# Reading a nanobody interface on a LytTR-type protein

The surface this nanobody covers is a stretch of β-strands with an acidic turn, bordered by helix residues, where charged and nonpolar side chains lie close together. It belongs to an HTH LytTR-type domain-containing protein from Oscillatoriales.

Target sequence: MNVKVLSIKPSQEPNSYEVLLSIGEDRQIFKFTTEVNQVGGRQLQTTQGERRFSDLFRFNQRVAMNVSKLVVKLHNKEAVELPADVGNFVTPEEAISQLKPIASSVQ

Starting nanobody: QVQLVESGGGLVQAGGSLRLACIASGRGVEYFPMAWFRQAPGKEREFVAAIRWSGRTTYYGESVKGRFTISRDNAKNTVYLQMNRLKPEDTAVYFCAAKELPPGPLSRPEDYDFWGQGTQVTVSS

The predicted pose of the binder on its target:
């Protein structure tokens, strides 16, 4: 199922955004928060979706990363073209069925 | 937090009609797939109908197809079940349900995250 970001809008809290996604025929809104941390003298911006986003996309890391990148761009006042295709959604059942048995992989 | 409140249940004669409503509240509820399930005494919960966010895509259980119509009004965050040509077999507690994470089947009760209290529908002979 194709995933697109349809809109990204500031929420009531600072550094927080309401992200509207389409997932095939379905749509869902998720909250994302952007933080700036110092690591070894460098600034790192990180963006985190709320728990229910992380739970839904736990087997869809590329999609989740692509969504987060768009949120960071908007946070930094960079141009973001929407709707944006962020990849394809794989269900947890589909993702789990693709894992090989642990015993087979220990050789 | 998502809350679902059903209304419109009652006693009706066979061949009659009844309209159930489910009012949803909470962030993002206008995007949630919504469904009606029913449970008669001593039976498992049965799928009745489901509707996707847009109101355009609907699904019905075989026992109610052609008699029941699900619809939604996202301006009021309300899902309706119009029940026509009611039979004694339709007697049950009717539950409204919402699925927060929309990918997947809509007919399985175990996939629904939020439930109303239920409303009793009794169809007399």
């Amino acid at each position: 199922m194709n995933v697109k970001v349809l809109s990204i809008k500031p929420s009531q809290e600072p550094n927080s955004y309401e992200v509207l996604l389409s997932i095939g025929e379905d749509r869902q809104i998720f909250k994302f928060t952007t933080e700036v941390n110092q690591v070894g003298g460098r600034q790192l911006q990180t963006t985190q979706g709320e728990r229910r986003f992380s739970d839904l996309f736990r087997f869809n890391q590329r999609v989740a990363m692509n969504v987060s990148k768009l949120v960071v761009k908007l946070h930094n006042k960079e141009a973001v073209e929407l709707p944006a295709d962020v990849g394809n959604f794989v269900t947890p059942e589909e993702a789990i069925s693709q894992l090989k048995p642990i015993a087979s992989s220990v050789q | 937090q998502v809350q679902l409140v059903e209304s419109g249940g009652g006693l009706v004669q066979a061949g009659g009609s009844l309209r159930l409503a489910c009012i949803a509240s909470g962030r993002g509820v206008e995007y949630f797939p919504m469904a009606w399930f029913r449970q008669a005494p001593g039976k498992e919960r049965e799928f009745v109908a489901a509707i996707r966010w847009s109101g355009r895509t609907t699904y019905y259980g075989e026992s109610v197809k052609g008699r029941f119509t699900i619809s939604r009004d996202n301006a009021k965050n309300t899902v309706y079940l119009q029940m026509n040509r009611l039979k004694p077999e339709d007697t049950a507690v009717y539950f409204c349900a919402a699925k927060e994470l929309p990918p997947g089947p809509l007919s399985r009760p175990e996939d629904y995250d939020f439930w109303g209290q239920g409303t009793q529908v009794t169809v007399s002979s």

All structures and binding outcomes here are computed, and none is measured. Numbering is sequential along each chain, without an antibody scheme. Every swap is made in the binder and judged against the reference, the best design so far.

## 1. P102A

Binder Pro102, in CDR3, rests against target Asp26. With P102A, is the binder predicted to become less sticky?

Result: No, it becomes stickier in the model, and this is the new reference. Ala102 still touches target Asp26 and adds a backbone hydrogen bond to target Gln28, plausibly because alanine has the backbone NH that proline lacks. Elsewhere, binder Thr57 meets target Glu25 and binder Leu101 meets target Phe30. Binder Arg27 leaves target Glu50 and Arg52, and binder Tyr31 leaves target Gln28.

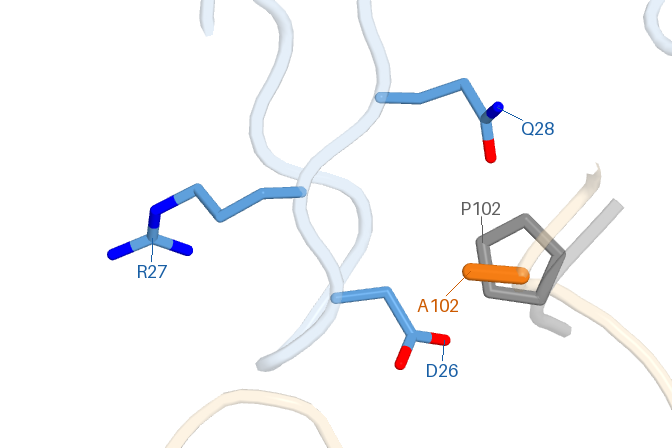
P102A beside target Asp26, Arg27 and Gln28, with the old side chain gray, the new one orange and target residues blue. In every panel, a dashed line is a polar contact in that particular model; the text follows the consensus of the predictions, so the two can differ.

## 2. R27Y

Binder Arg27, in CDR1, forms a salt bridge with target Glu18. Does R27Y give a better, worse or equivalent binder?

Result: Equivalent, as predicted binding goes, so the reference stays. Tyr27 lies against target Glu18 and Ile29, and binder Ala102 settles against target Gln28. The added packing may offset the lost charge pair.

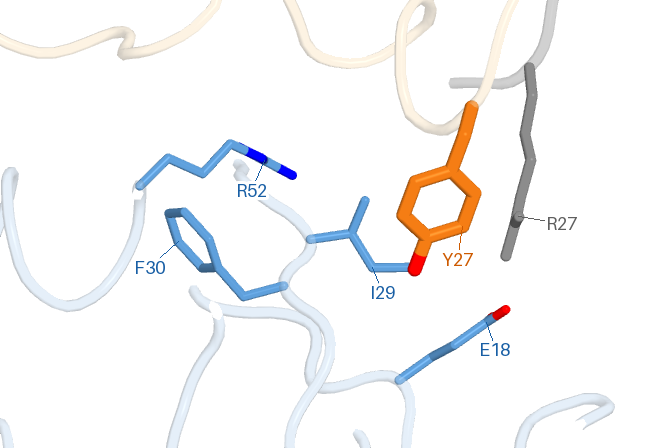
R27Y with target Glu18, Ile29, Phe30 and Arg52.

## 3. R52Y and T57R

In CDR2, binder Arg52 touches target Glu25 and forms a salt bridge with target Asp26, while binder Thr57 hydrogen-bonds to that same Glu25. What is your call on R52Y with T57R: keep, cut or indifferent?

Result: Cut; predicted binding worsens sharply. No reliable bound arrangement emerges. Losing the salt bridge may matter, but this trial cannot separate the swaps.

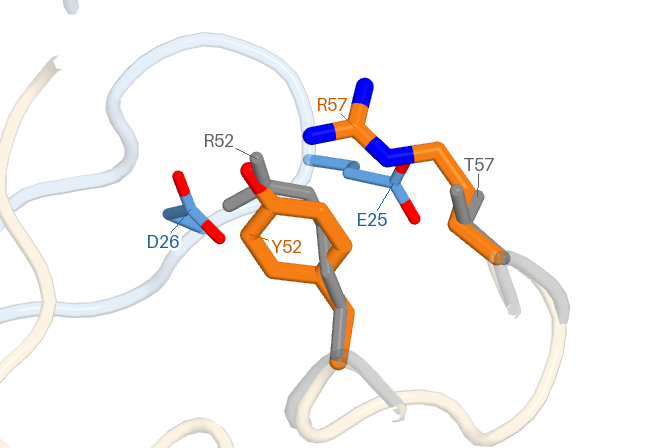
R52Y and T57R laid onto the earlier pose, with target Glu25 and Asp26.

## 4. L101N

Binder Leu101, in CDR3, touches target Phe30 and Leu56. Does L101N loosen the predicted grip?

Result: No, modelled binding is about equal, and the reference stands. Asn101 contacts target Arg52 instead, and binder Ala102 packs against target Gln28, perhaps compensating for the lost nonpolar contacts.

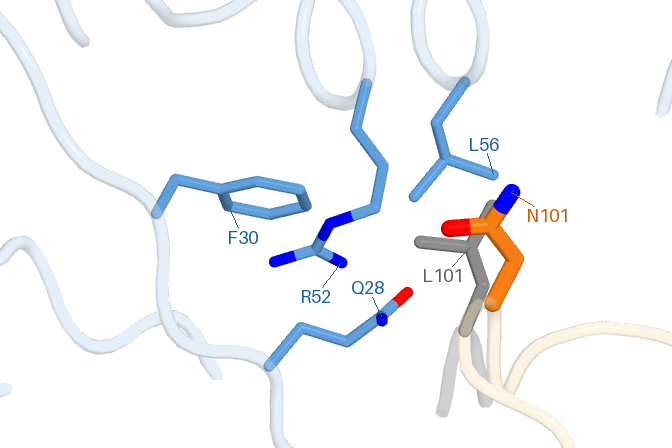
L101N with target Gln28, Phe30, Arg52 and Leu56.

## 5. D113F

Binder Asp113, in CDR3, has no consistent contact with the target. How would you rate D113F: better, worse or equivalent?

Result: Equivalent in the prediction, so Asp113 stays. Phe113 finds no steady partner either, which probably explains the tie despite some shifting contacts elsewhere.

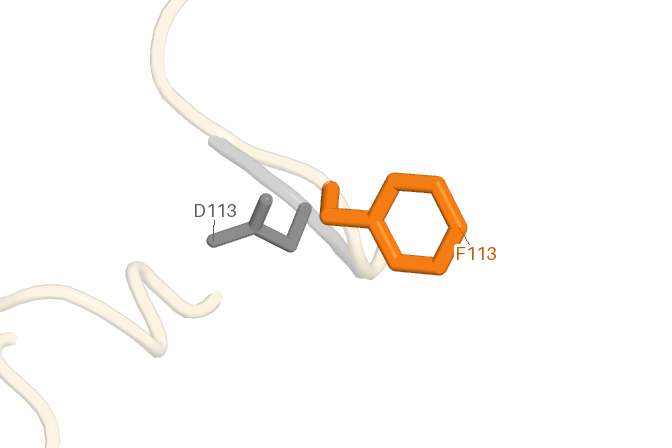
D113F with the old binder laid onto the new pose and no target residue near enough to draw.

## 6. Y31Q

Binder Tyr31, in CDR1, lies across target Leu20, Arg27 and Ile29. Keep Y31Q, cut it, or stay indifferent?

Result: Cut; computed binding is far worse. The variant cannot be placed with confidence. Polar glutamine probably suits this largely nonpolar patch poorly.

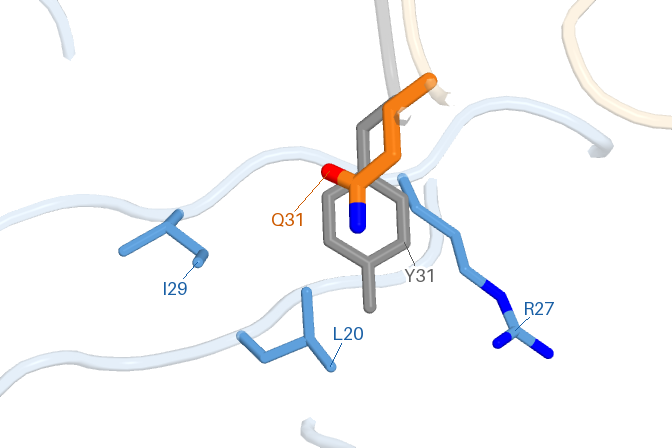
Y31Q with target Leu20, Arg27 and Ile29.

## 7. R52H

Binder Arg52 leans on target Glu25 and pairs with target Asp26. With R52H, do you expect a less sticky binder?

Result: Yes, it is predicted to be much less sticky, and the swap is dropped. The bound geometry is uncertain. Histidine, shorter and mostly uncharged, likely cannot sustain the salt bridge.

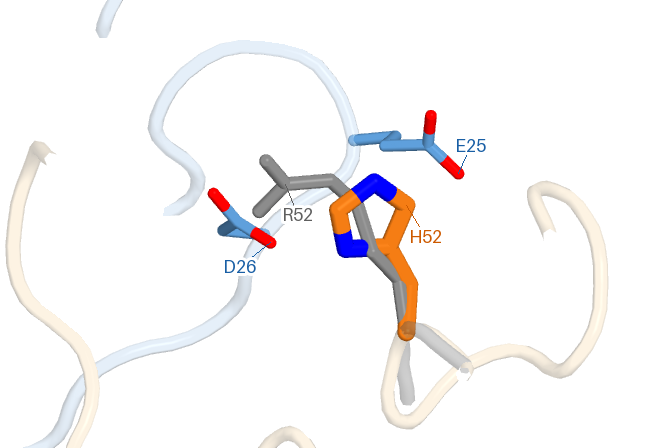
R52H laid onto the earlier pose, with target Glu25 and Asp26.

## 8. S54W

Binder Ser54, in CDR2, only grazes target Glu25. Is S54W better, worse or equivalent?

Result: A far worse predicted binder, so Ser54 stays. There is no dependable complex to inspect, but tryptophan may be too bulky beside the acidic turn.

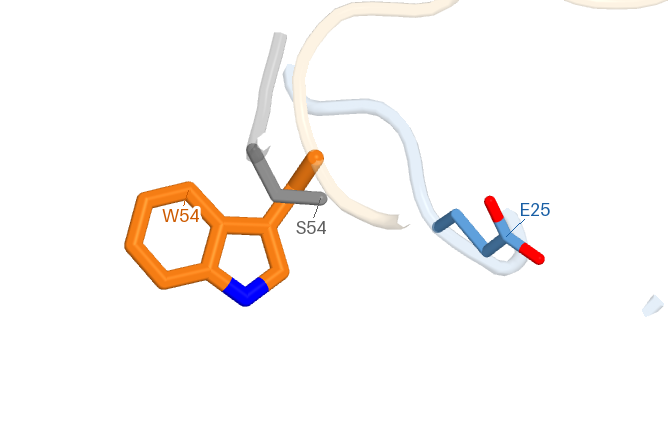
S54W with target Glu25.

## 9. Y31N and L101V

Binder Tyr31 covers target Leu20, Arg27 and Ile29, and binder Leu101 touches target Phe30 and Leu56. Your call on Y31N with L101V: keep, cut or indifferent?

Result: Cut; modelled binding falls steeply. No trustworthy docking remains. Trials 4 and 6 make position 31 the likelier cause, though neither swap is tested alone.

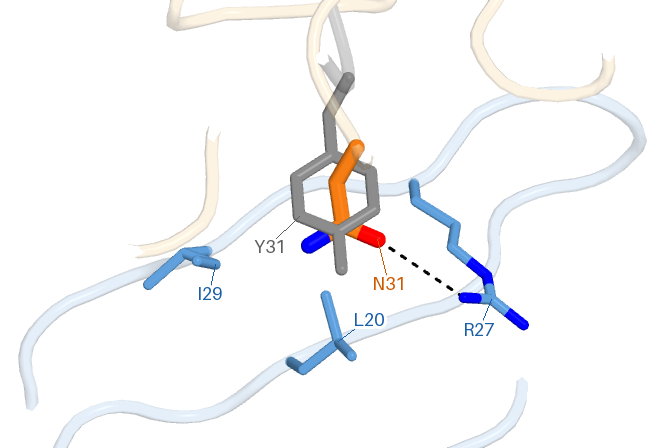
Y31N with target Leu20, Arg27 and Ile29.

## 10. P103G

Binder Pro103, in CDR3, nestles against target Ile23, Leu56 and Phe89. Does P103G lower predicted stickiness?

Result: Yes, the modelled binder is less sticky, and Pro103 stays. The variant's placement is unclear. Glycine probably gives up both the ring's nonpolar contact and its restraint on the loop.

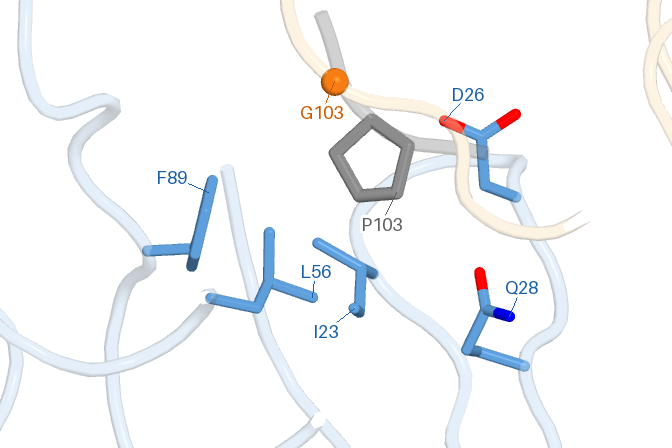
P103G laid onto the earlier pose, with target Ile23, Asp26, Gln28, Leu56 and Phe89.

## 11. Y31L and T57S

Binder Tyr31 sits on target Leu20, Arg27 and Ile29, while binder Thr57 touches and hydrogen-bonds to target Glu25. Evaluate Y31L with T57S: better, worse or equivalent?

Result: A better predicted binder, and both swaps enter the reference. Leu31 contacts target Arg27 and Ile29, Ser57 retains the hydrogen bond, and binder Pro103 loses touch with target Phe89. Leucine may fit the patch more comfortably, but this trial credits only the pair.

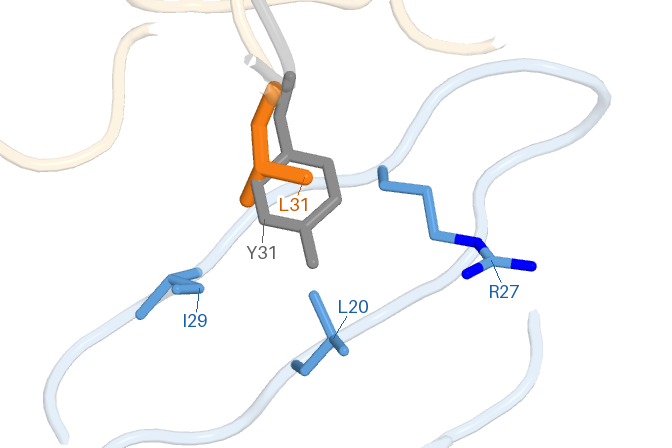
Y31L with target Leu20, Arg27 and Ile29.

## 12. G104H

Binder Gly104, in CDR3, makes no lasting target contact. Is G104H a keep, a cut or a matter of indifference?

Result: Cut; predicted binding is far weaker. The complex becomes uncertain, and contacts do not explain why. The loop may need glycine's small size or backbone freedom.

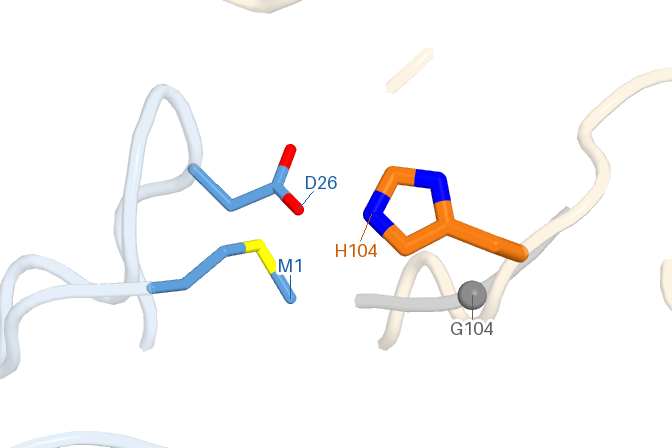
G104H laid onto the earlier pose, with target Met1 and Asp26.

## 13. W53K

Binder Trp53, in CDR2, hydrogen-bonds to the backbone of target Glu25 and presses against target Asp26 and Arg27. Would you expect W53K to be less sticky?

Result: Yes, far less in the model, so Trp53 stays. No convincing pose appears. Even beside acidic residues, a positive charge apparently cannot replace the broad ring and its hydrogen bond.

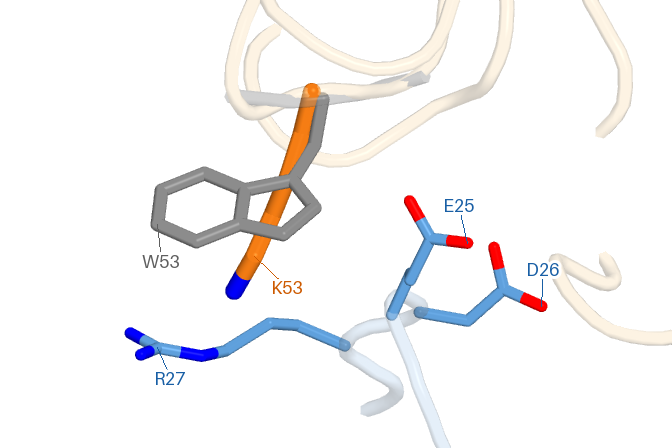
W53K laid onto the earlier pose, with target Glu25, Asp26 and Arg27.

## 14. E100A

Binder Glu100, in CDR3, hydrogen-bonds through its backbone to target Gln28. Does E100A come out better, worse or equivalent?

Result: Better in computed binding, and it becomes the reference. Ala100 makes the same bond, so the contacts leave the gain unexplained. Shedding a charge may lower the cost of displacing water.

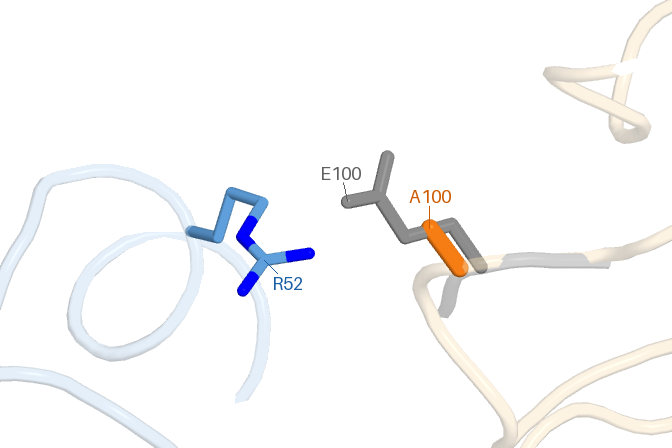
E100A with target Arg52.

## 15. L31Y

Binder Leu31 touches target Arg27 and Ile29. What is your call on L31Y, which restores the starting residue: keep, cut or indifferent?

Result: Cut; predicted binding worsens greatly. Yet Tyr31 adds contact with target Leu20, and binder Arg27 and Arg52 gain salt bridges to target Glu50 and Glu25, respectively. Meanwhile, binder Arg27 nears the like-charged target Arg52, and binder Leu101 leaves target Gln28. The larger ring may shift the binder unfavorably. In this background, leucine itself matters.

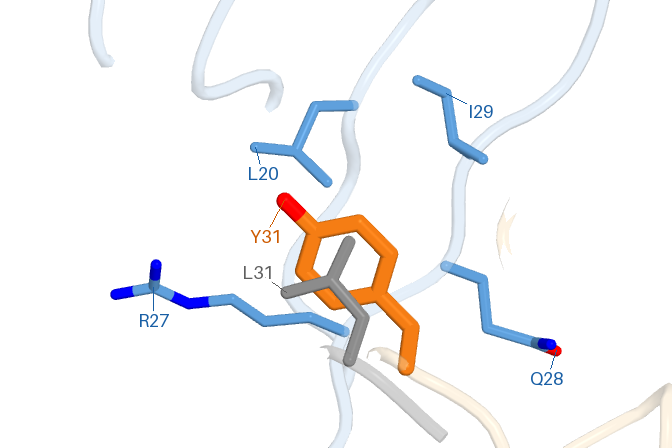
L31Y with target Leu20, Arg27, Gln28 and Ile29.

## 16. L31E

Binder Leu31 again starts against target Arg27 and Ile29. With L31E, does the predicted grip weaken?

Result: Yes, modelled binding drops sharply, and Leu31 stays. Glu31 touches target Leu20 and forms a salt bridge with target Arg27 but loses target Ile29, while binder Pro103 loses target Ile23. The charge pair probably cannot repay placing a carboxylate on a nonpolar patch.

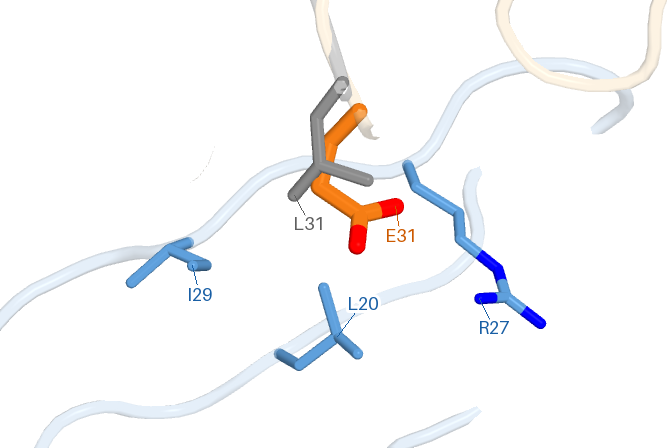
L31E with target Leu20, Arg27 and Ile29.

## 17. P103F

Binder Pro103 now rests on target Ile23 and Leu56. Evaluate P103F: better, worse or equivalent?

Result: A much worse predicted binder, so the reference holds. The variant finds no reliable position. Since glycine also loses here, proline's particular shape and rigidity seem important.

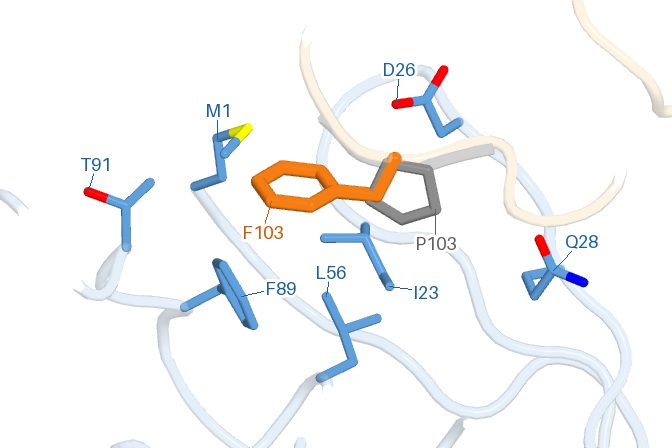
P103F with target Met1, Ile23, Asp26, Gln28, Leu56, Phe89 and Thr91.

## 18. R52Y

Binder Arg52 holds its salt bridge to target Asp26. Keep, cut or indifferent for R52Y alone?

Result: Cut; computed binding is far poorer. No credible complex emerges. Together with R52H, this suggests the site needs a long, positively charged side chain.

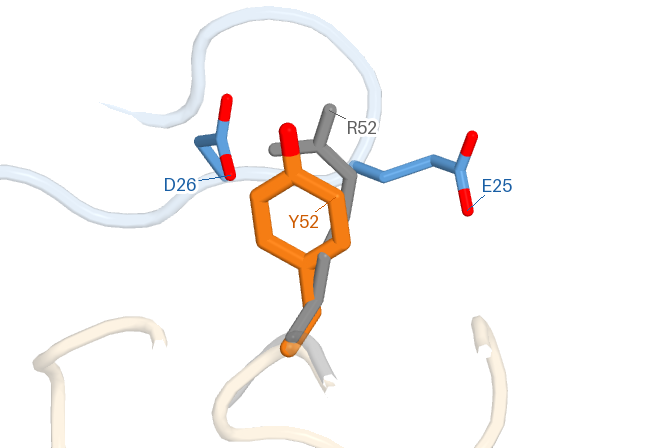
R52Y laid onto the earlier pose, with target Glu25 and Asp26.

## 19. R27S

Binder Arg27 pairs with target Glu18. Is the R27S variant expected to be less sticky?

Result: No, it is predicted to be about equally sticky, and the reference is unchanged. Ser27 has no stable target partner. As with R27Y, the salt bridge appears dispensable.

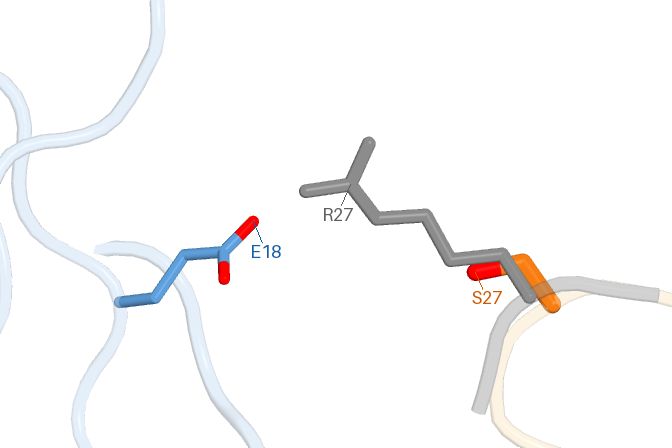
R27S with target Glu18.

## What this target wants

The best design comes from trial 14 and carries Y31L, T57S, E100A and P102A. It is predicted to bind far better than the start, with moderate confidence in its modelled interface.

Final nanobody: QVQLVESGGGLVQAGGSLRLACIASGRGVELFPMAWFRQAPGKEREFVAAIRWSGRSTYYGESVKGRFTISRDNAKNTVYLQMNRLKPEDTAVYFCAAKALAPGPLSRPEDYDFWGQGTQVTVSS

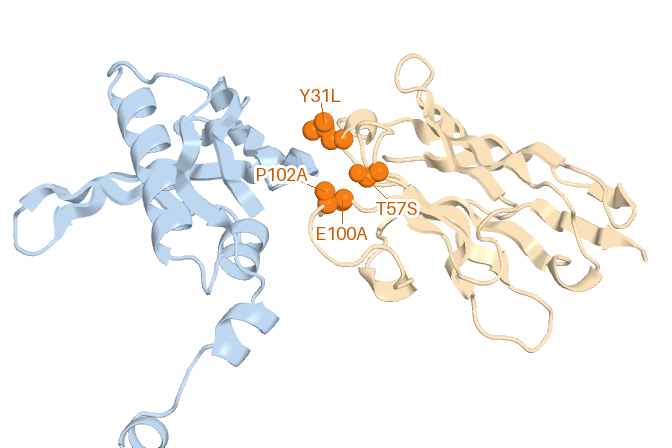
The final complex, with the target pale blue, the binder pale orange and side chains that differ from the start as orange spheres.

At the target's acidic turn, the predictions favor binder Arg52 pairing with target Asp26, and binder Trp53 supplying a broad ring and a hydrogen bond to the target backbone. Binder Ser57 hydrogen-bonds to target Glu25, though its own contribution is untested. Against target Arg27 and Ile29, they favor nonpolar leucine at binder position 31.

In CDR3, they favor alanines at binder positions 100 and 102, whose backbones bond to target Gln28, then Pro103 against target Ile23 and Leu56, followed by binder Gly104. Binder positions 27, 101 and 113 tolerate the single swaps tried.

The predictions argue against polar, acidic or tyrosine side chains at binder position 31, bulk at positions 54 and 104, and replacing binder Arg52, Trp53 or Pro103.